Sequence changes in a minibinder against a flavin reductase

The binder covered a mixed surface on an alphaproteobacterial flavin reductase, made up of a short helix, the charged loop leading into it and several nearby strands. The starting design, a 67-residue minibinder, met this surface mainly with its second strand, first helix and C-terminal tail.

Target sequence: MDGEQDYRRALGAFATGVALITADAPGGPAGLVVNSFTSVSLTPRLVLWCLGDRSDRFATFSVAERWGVSILADSHQALSARFAQQGSTASQDNVFERLAGAPVVDGAIARFVCSTRDRLTMGDHLVIVGAVEAFDTQSGDALTYFRGRYGVARTEG

Starting binder: REKYYKYVVYFYDADTGELVLALRFFQPADLPSPEEQIRAYAESKNYTYIMERSDADVELDDPENLF

All structures, and the effect of every change, were computed rather than measured. Each candidate was compared with the parent sequence, the best design up to that point. Changes always refer to binder residues.

Candidate 1. F25→R/L66→N replaced a strand residue lying against target D53, F58 and A59, and a tail residue touching target V33, V34, N35 and Y145. The modelled interface deteriorated sharply, and the binder could not be placed reliably. Putting polar groups on two largely hydrophobic patches was the likely cause, though the changes could not be separated.

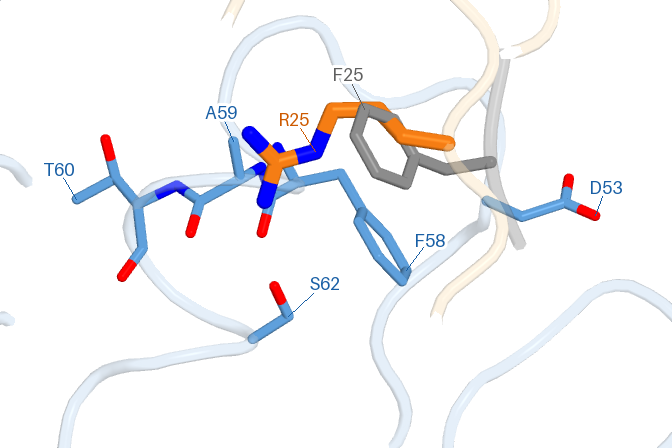
F25→R laid onto the parent's pose near target D53, F58 and A59, with the old side chain gray, the new one orange and target residues blue. These views use one predicted model apiece and draw its polar contacts as dashes; the text follows the consensus of the predictions, so the two can differ.

Candidate 2. F26→Y added a hydroxyl to a strand residue that touched target D53 and R54 and made a backbone hydrogen bond with D53. The predicted effect was positive, and this became the parent sequence. Y26 kept the same contacts, so they did not explain the gain. Elsewhere, binder E64 formed a salt bridge with target R54 but also approached the like charges of target E4 and D124.

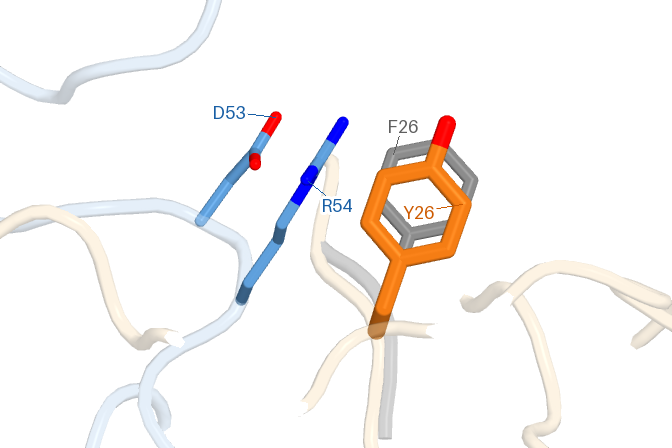
F26→Y beside target D53 and R54.

Candidate 3. F25→Y/Q37→Y altered the ring on target D53, F58 and A59 and a helix residue hydrogen-bonded to target T60. The candidate was expected to be a much weaker binder. Y25 kept its neighbours, Y37 touched target P26 instead of T60, and binder L23 lost target F58. Either the added hydroxyl or the bulk at 37 may have disturbed the fit.

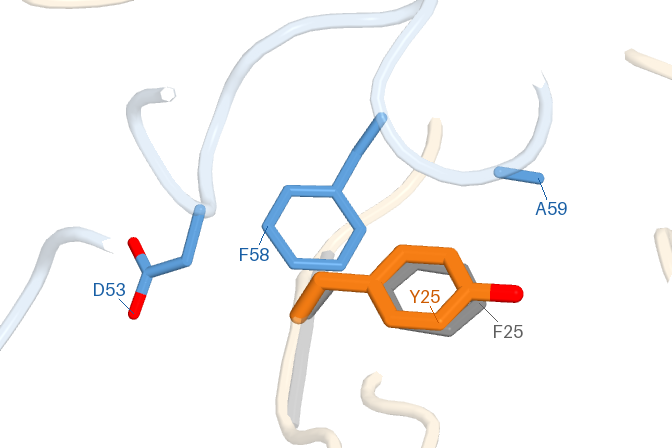
F25→Y with target D53, F58 and A59.

Candidate 4. L23→F/Y41→E changed a leucine resting on target F58, S62 and L126, and a helix tyrosine that lay against target V63 and hydrogen-bonded to target E65 and R119. The pair was predicted to be strongly deleterious, and no dependable binding arrangement emerged. Losing the ring at 41 and bringing an acid near target E65 was a plausible cause, although F23 may have contributed.

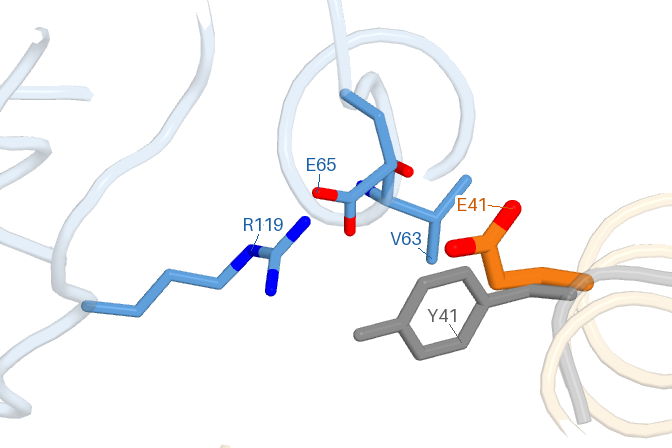
Y41→E near target V63, E65 and R119.

Candidate 5. Y41→V/D62→N shortened the side chain spanning target V63, E65 and R119, and neutralized an aspartate paired with target R8. The modelled interface deteriorated greatly. V41 reached only V63, N62 had no stable partner, and binder N65 lost its backbone bond to target N35. Valine was probably too short, but the lost salt bridge could also have mattered.

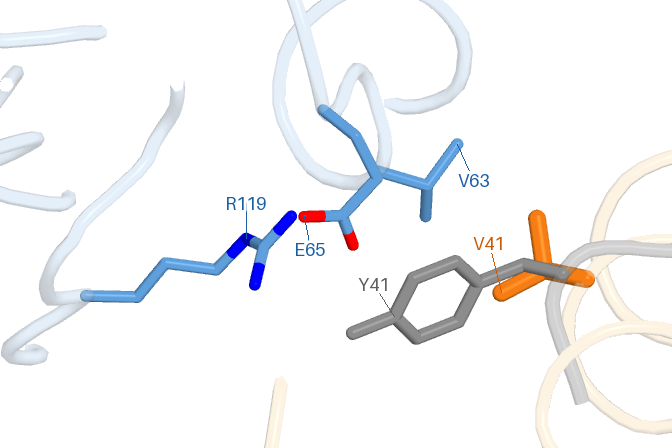
Y41→V with target V63, E65 and R119.

Candidate 6. F25→L/P63→F removed the ring against target D53, F58 and A59 and a tail proline touching target S55 and Q86. The predicted effect was strongly negative, with the binder's position left uncertain. Leucine may have covered the patch poorly, or phenylalanine may have crowded the tail.

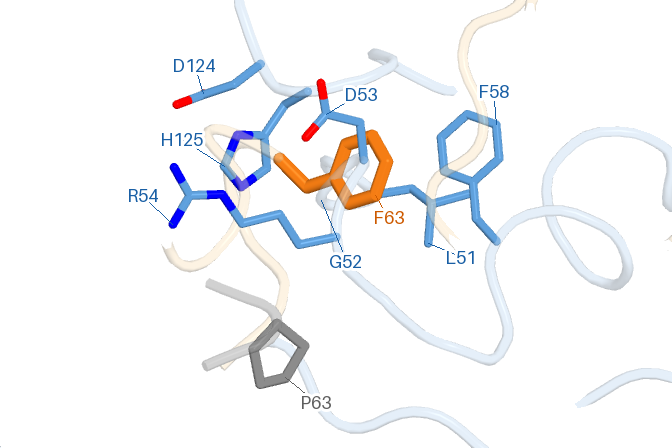
P63→F laid onto the parent's pose near target D53, R54 and H125.

Candidate 7. F25→Q alone changed the residue covering target D53, F58 and A59. It was expected to be a far weaker binder. Q25 retained only F58, which binder L23 no longer touched. This isolated position 25 and suggested that a flexible amide could not replace a broad nonpolar face.

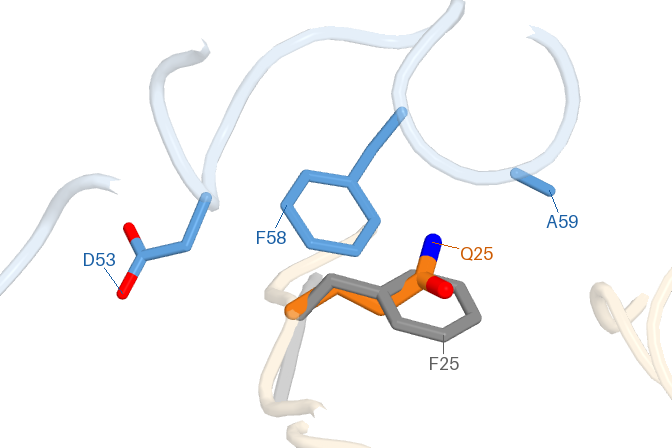
F25→Q with target D53, F58 and A59.

Candidate 8. N65→D charged a tail residue that touched target L32 and V34 and hydrogen-bonded to the backbone of target N35 and G52. The change was predicted to be neutral, and the parent was kept. D65 only grazed these residues, while binder L31, P63 and F67 picked up target D56, R54 and R8, respectively, perhaps compensating.

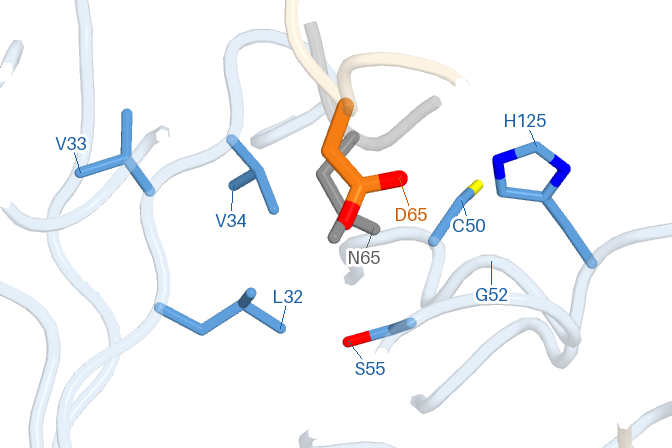
N65→D among target L32, V34 and G52.

Candidate 9. E2→R/Y41→F reversed a charge with no lasting target contact and removed the hydroxyl from the tyrosine bonded to target E65 and R119. The modelled interface improved, and both changes were carried forward. R2 also had no stable partner. F41 stayed on target V63 and R119, while binder K45 formed a salt bridge with target E65. The hydroxyl thus seemed dispensable, though neither change could be credited alone.

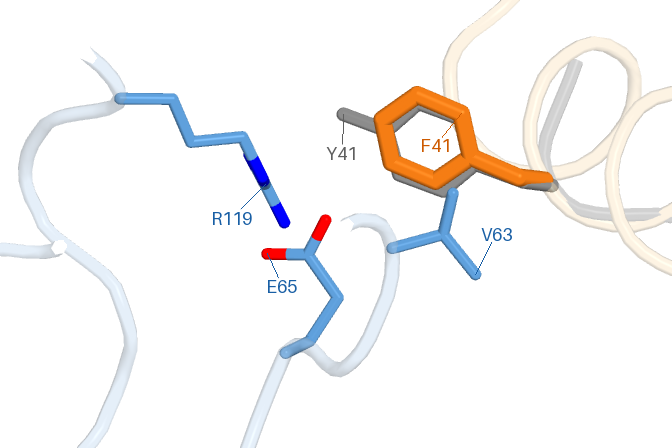
Y41→F with target V63, E65 and R119.

Candidate 10. P34→W/P63→Q replaced a helix proline that brushed target A59 and a tail proline that by now had no consistent contact. The predicted effect was negligible, so neither was kept. W34 settled against A59, and the Q63 backbone bonded to target R8. Binder F25 and Q37 both lost A59, so the tryptophan may simply have taken over existing contact.

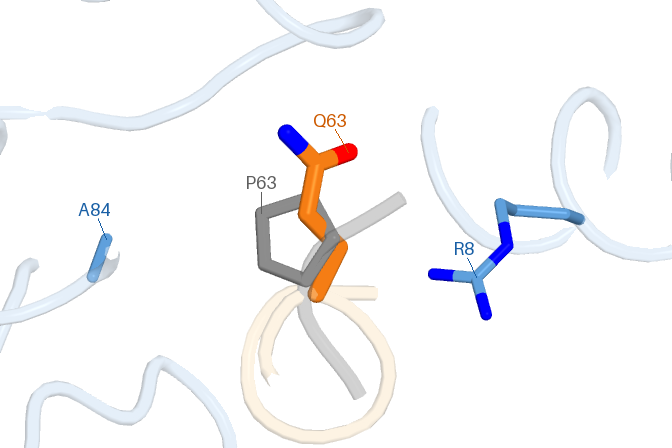
P63→Q near target R8 and A84.

Candidate 11. L66→W/F67→R changed the leucine on target V33, V34, N35 and Y145 and the terminal phenylalanine on target L11, S36 and H125. The candidate was expected to bind about as well as the parent and was not adopted. W66 reached target V18, V33, A84, Y145 and Y150, while R67 made only glancing contact. Wider hydrophobic coverage at 66 may have offset the loss at 67.

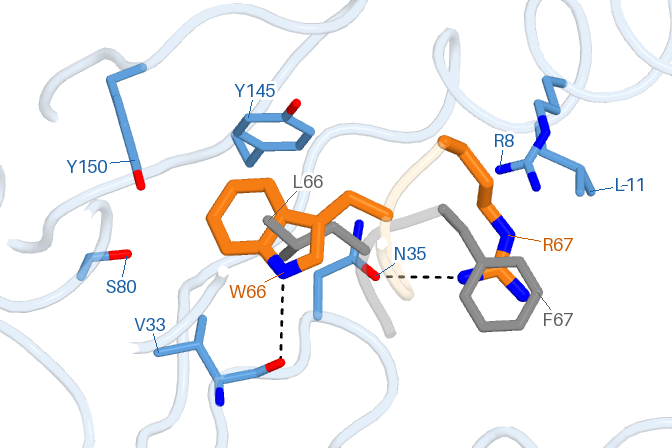
L66→W/F67→R among target L11, V33, Y145 and Y150.

Candidate 12. L23→Y/N65→E enlarged a leucine then touching only target L126 and replaced the asparagine bonded to target N35 and G52. The pair was predicted to be neutral and was set aside. Y23 added target F58 and a hydrogen bond to target S62, and E65 of the binder bonded to target S55. The earlier bonds at 65 were lost, as was that of binder R24 to target G123, suggesting an even trade.

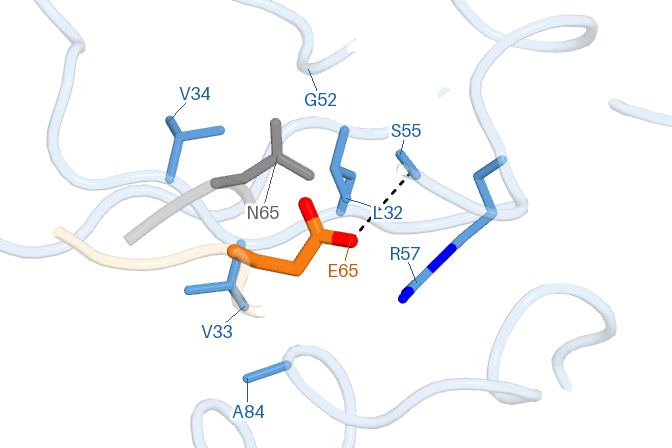
N65→E near target L32, S55 and A84.

Candidate 13. F25→N/N65→H replaced the ring on target D53, F58 and A59, along with the asparagine bonded to target N35 and G52. The modelled interface deteriorated. N25 lost A59, and H65 bonded instead to target S55 and the A84 backbone. Since other changes at 65 had been tolerated, the small polar residue at 25 was the likelier cause.

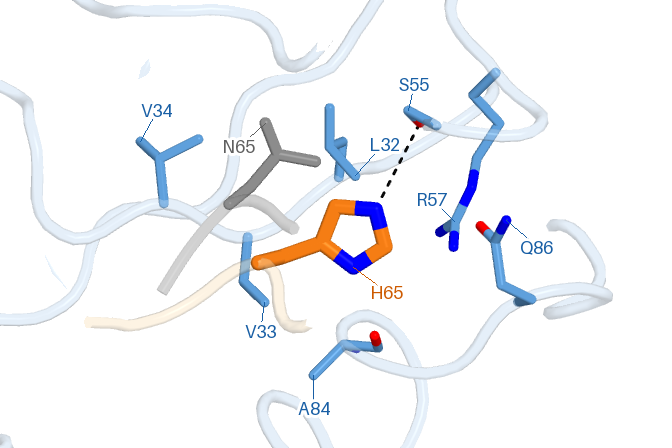
N65→H near target L32, S55 and A84.

Candidate 14. Y26→F restored the original residue against target D53 and R54. The modelled interface was essentially unchanged, and Y26 stayed. F26 made the same contacts, including the backbone bond. Either ring seemed adequate in this background, which cautioned against treating the hydroxyl as important after candidate 2.

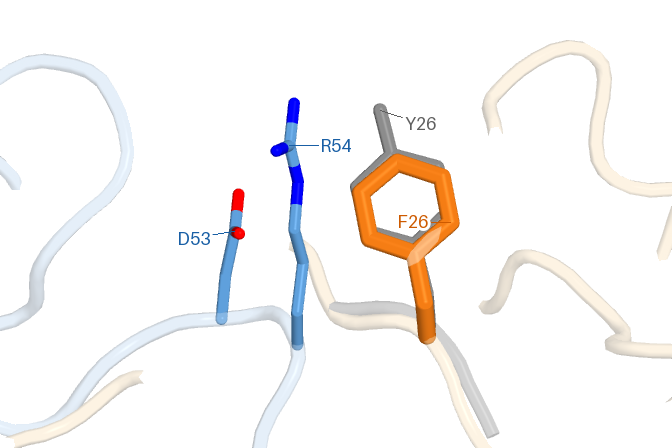
Y26→F beside target D53 and R54.

Candidate 15. P34→D put an acid in place of the helix proline skimming target A59. It was predicted to be deleterious. D34 touched A59, but binder F25 lost target D53 and binder Y26 lost its backbone bond to that residue. A negative charge near this acidic target loop may have shifted the binder's strand.

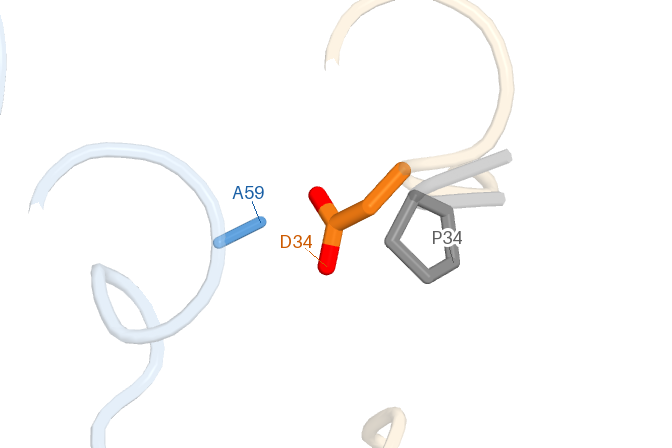
P34→D beside target A59.

Candidate 16. L66→H/F67→V changed the tail residues lying on target V33, V34 and Y145 and on target L11, S36 and H125, respectively. The predicted effect was neutral, and the parent remained. The residues roughly swapped roles: H66 took target H125 and a backbone bond with target N35, while V67 met target V18, V33, Y145 and Y150. The tail apparently shifted to keep a nonpolar group on that patch.

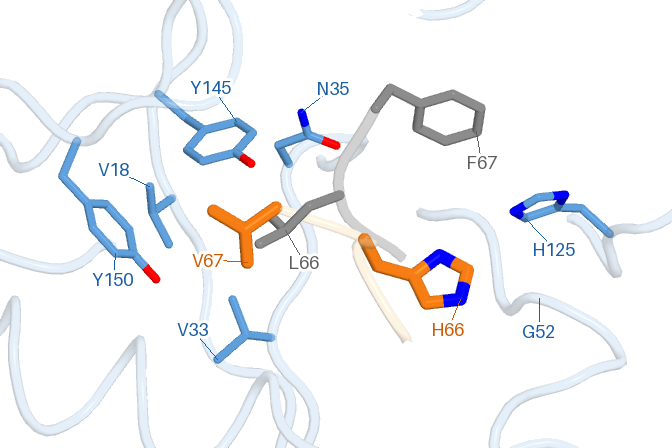
L66→H/F67→V among target V33, N35, H125 and Y145.

Candidate 17. Q37→I/L66→I replaced the glutamine touching target A59 and bonded to target T60, and the leucine on target V33, V34, N35 and Y145. The candidate was expected to be a stronger binder and became the parent sequence. I37 kept A59 without the hydrogen bond, and I66 kept those neighbours but lost a backbone bond to target R8. Binder L23 gained target S62, and binder F41 gained target E65. Closer nonpolar packing may have helped, but neither change was tested alone.

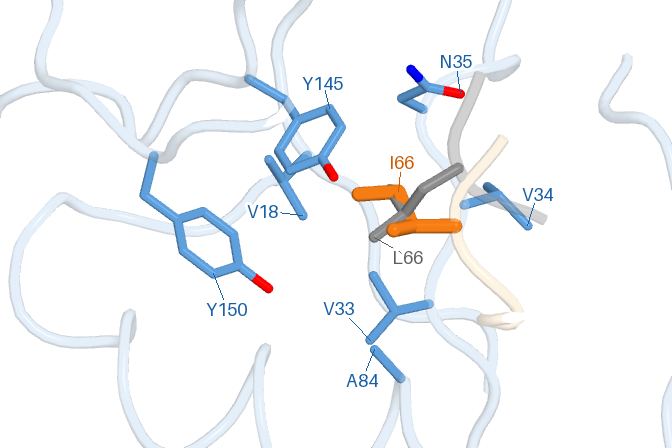
L66→I with target V33, V34, N35 and Y145.

Candidate 18. F25→W enlarged the ring on target D53, F58 and A59. The change was predicted to be neutral, so F25 was retained. W25 held the same contacts, suggesting that the site accepted a larger aromatic face without rewarding it.

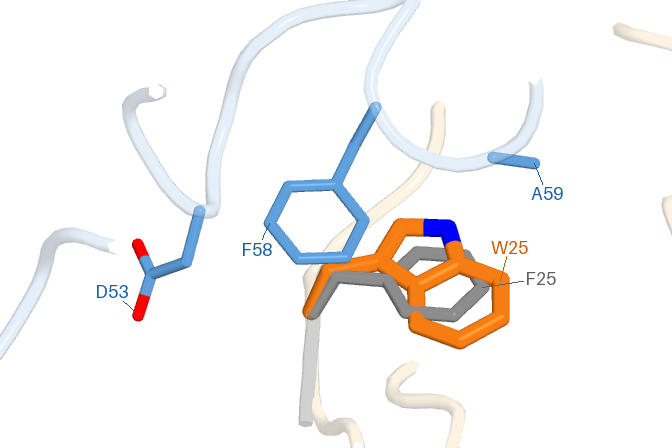
F25→W with target D53, F58 and A59.

The best design was candidate 17, carrying E2→R/F26→Y/Q37→I/Y41→F/L66→I. Its interface was modelled with confidence and was greatly improved over the start.

Final binder: RRKYYKYVVYFYDADTGELVLALRFYQPADLPSPEEIIRAFAESKNYTYIMERSDADVELDDPENIF

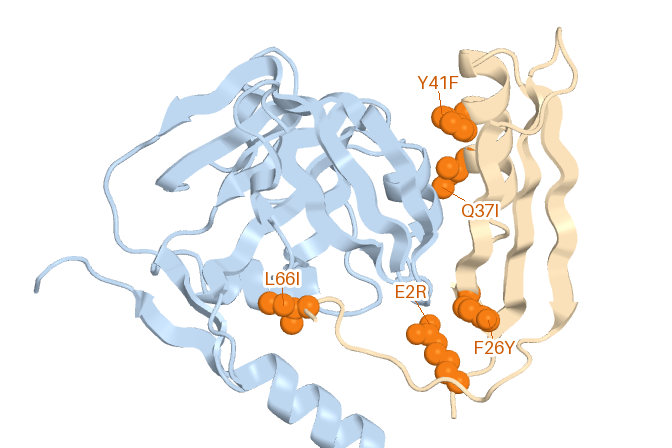
The final complex, with the target pale blue, the binder pale orange and side chains that differ from the start as orange spheres.

The predictions favored phenylalanine or tryptophan at binder position 25, over target F58 and A59, and either phenylalanine or tyrosine at 26, whose backbone paired with target D53. On the binder helix, they favored a ring at 41 across target V63 and R119, with K45 pairing with target E65. Isoleucine at 37, against target A59, also belonged to the best design. In the tail, they favored a hydrophobic side chain on target V33 and Y145, supplied by 66 or 67, while position 65 appeared tolerant.

They disfavored polar replacements at 25 and aspartate at 34. Candidates with leucine at 25, or valine or glutamate at 41, also fared badly, although each carried a second change. New hydrogen bonds did not reliably improve the predictions, so keeping the nonpolar patches covered appeared to matter more.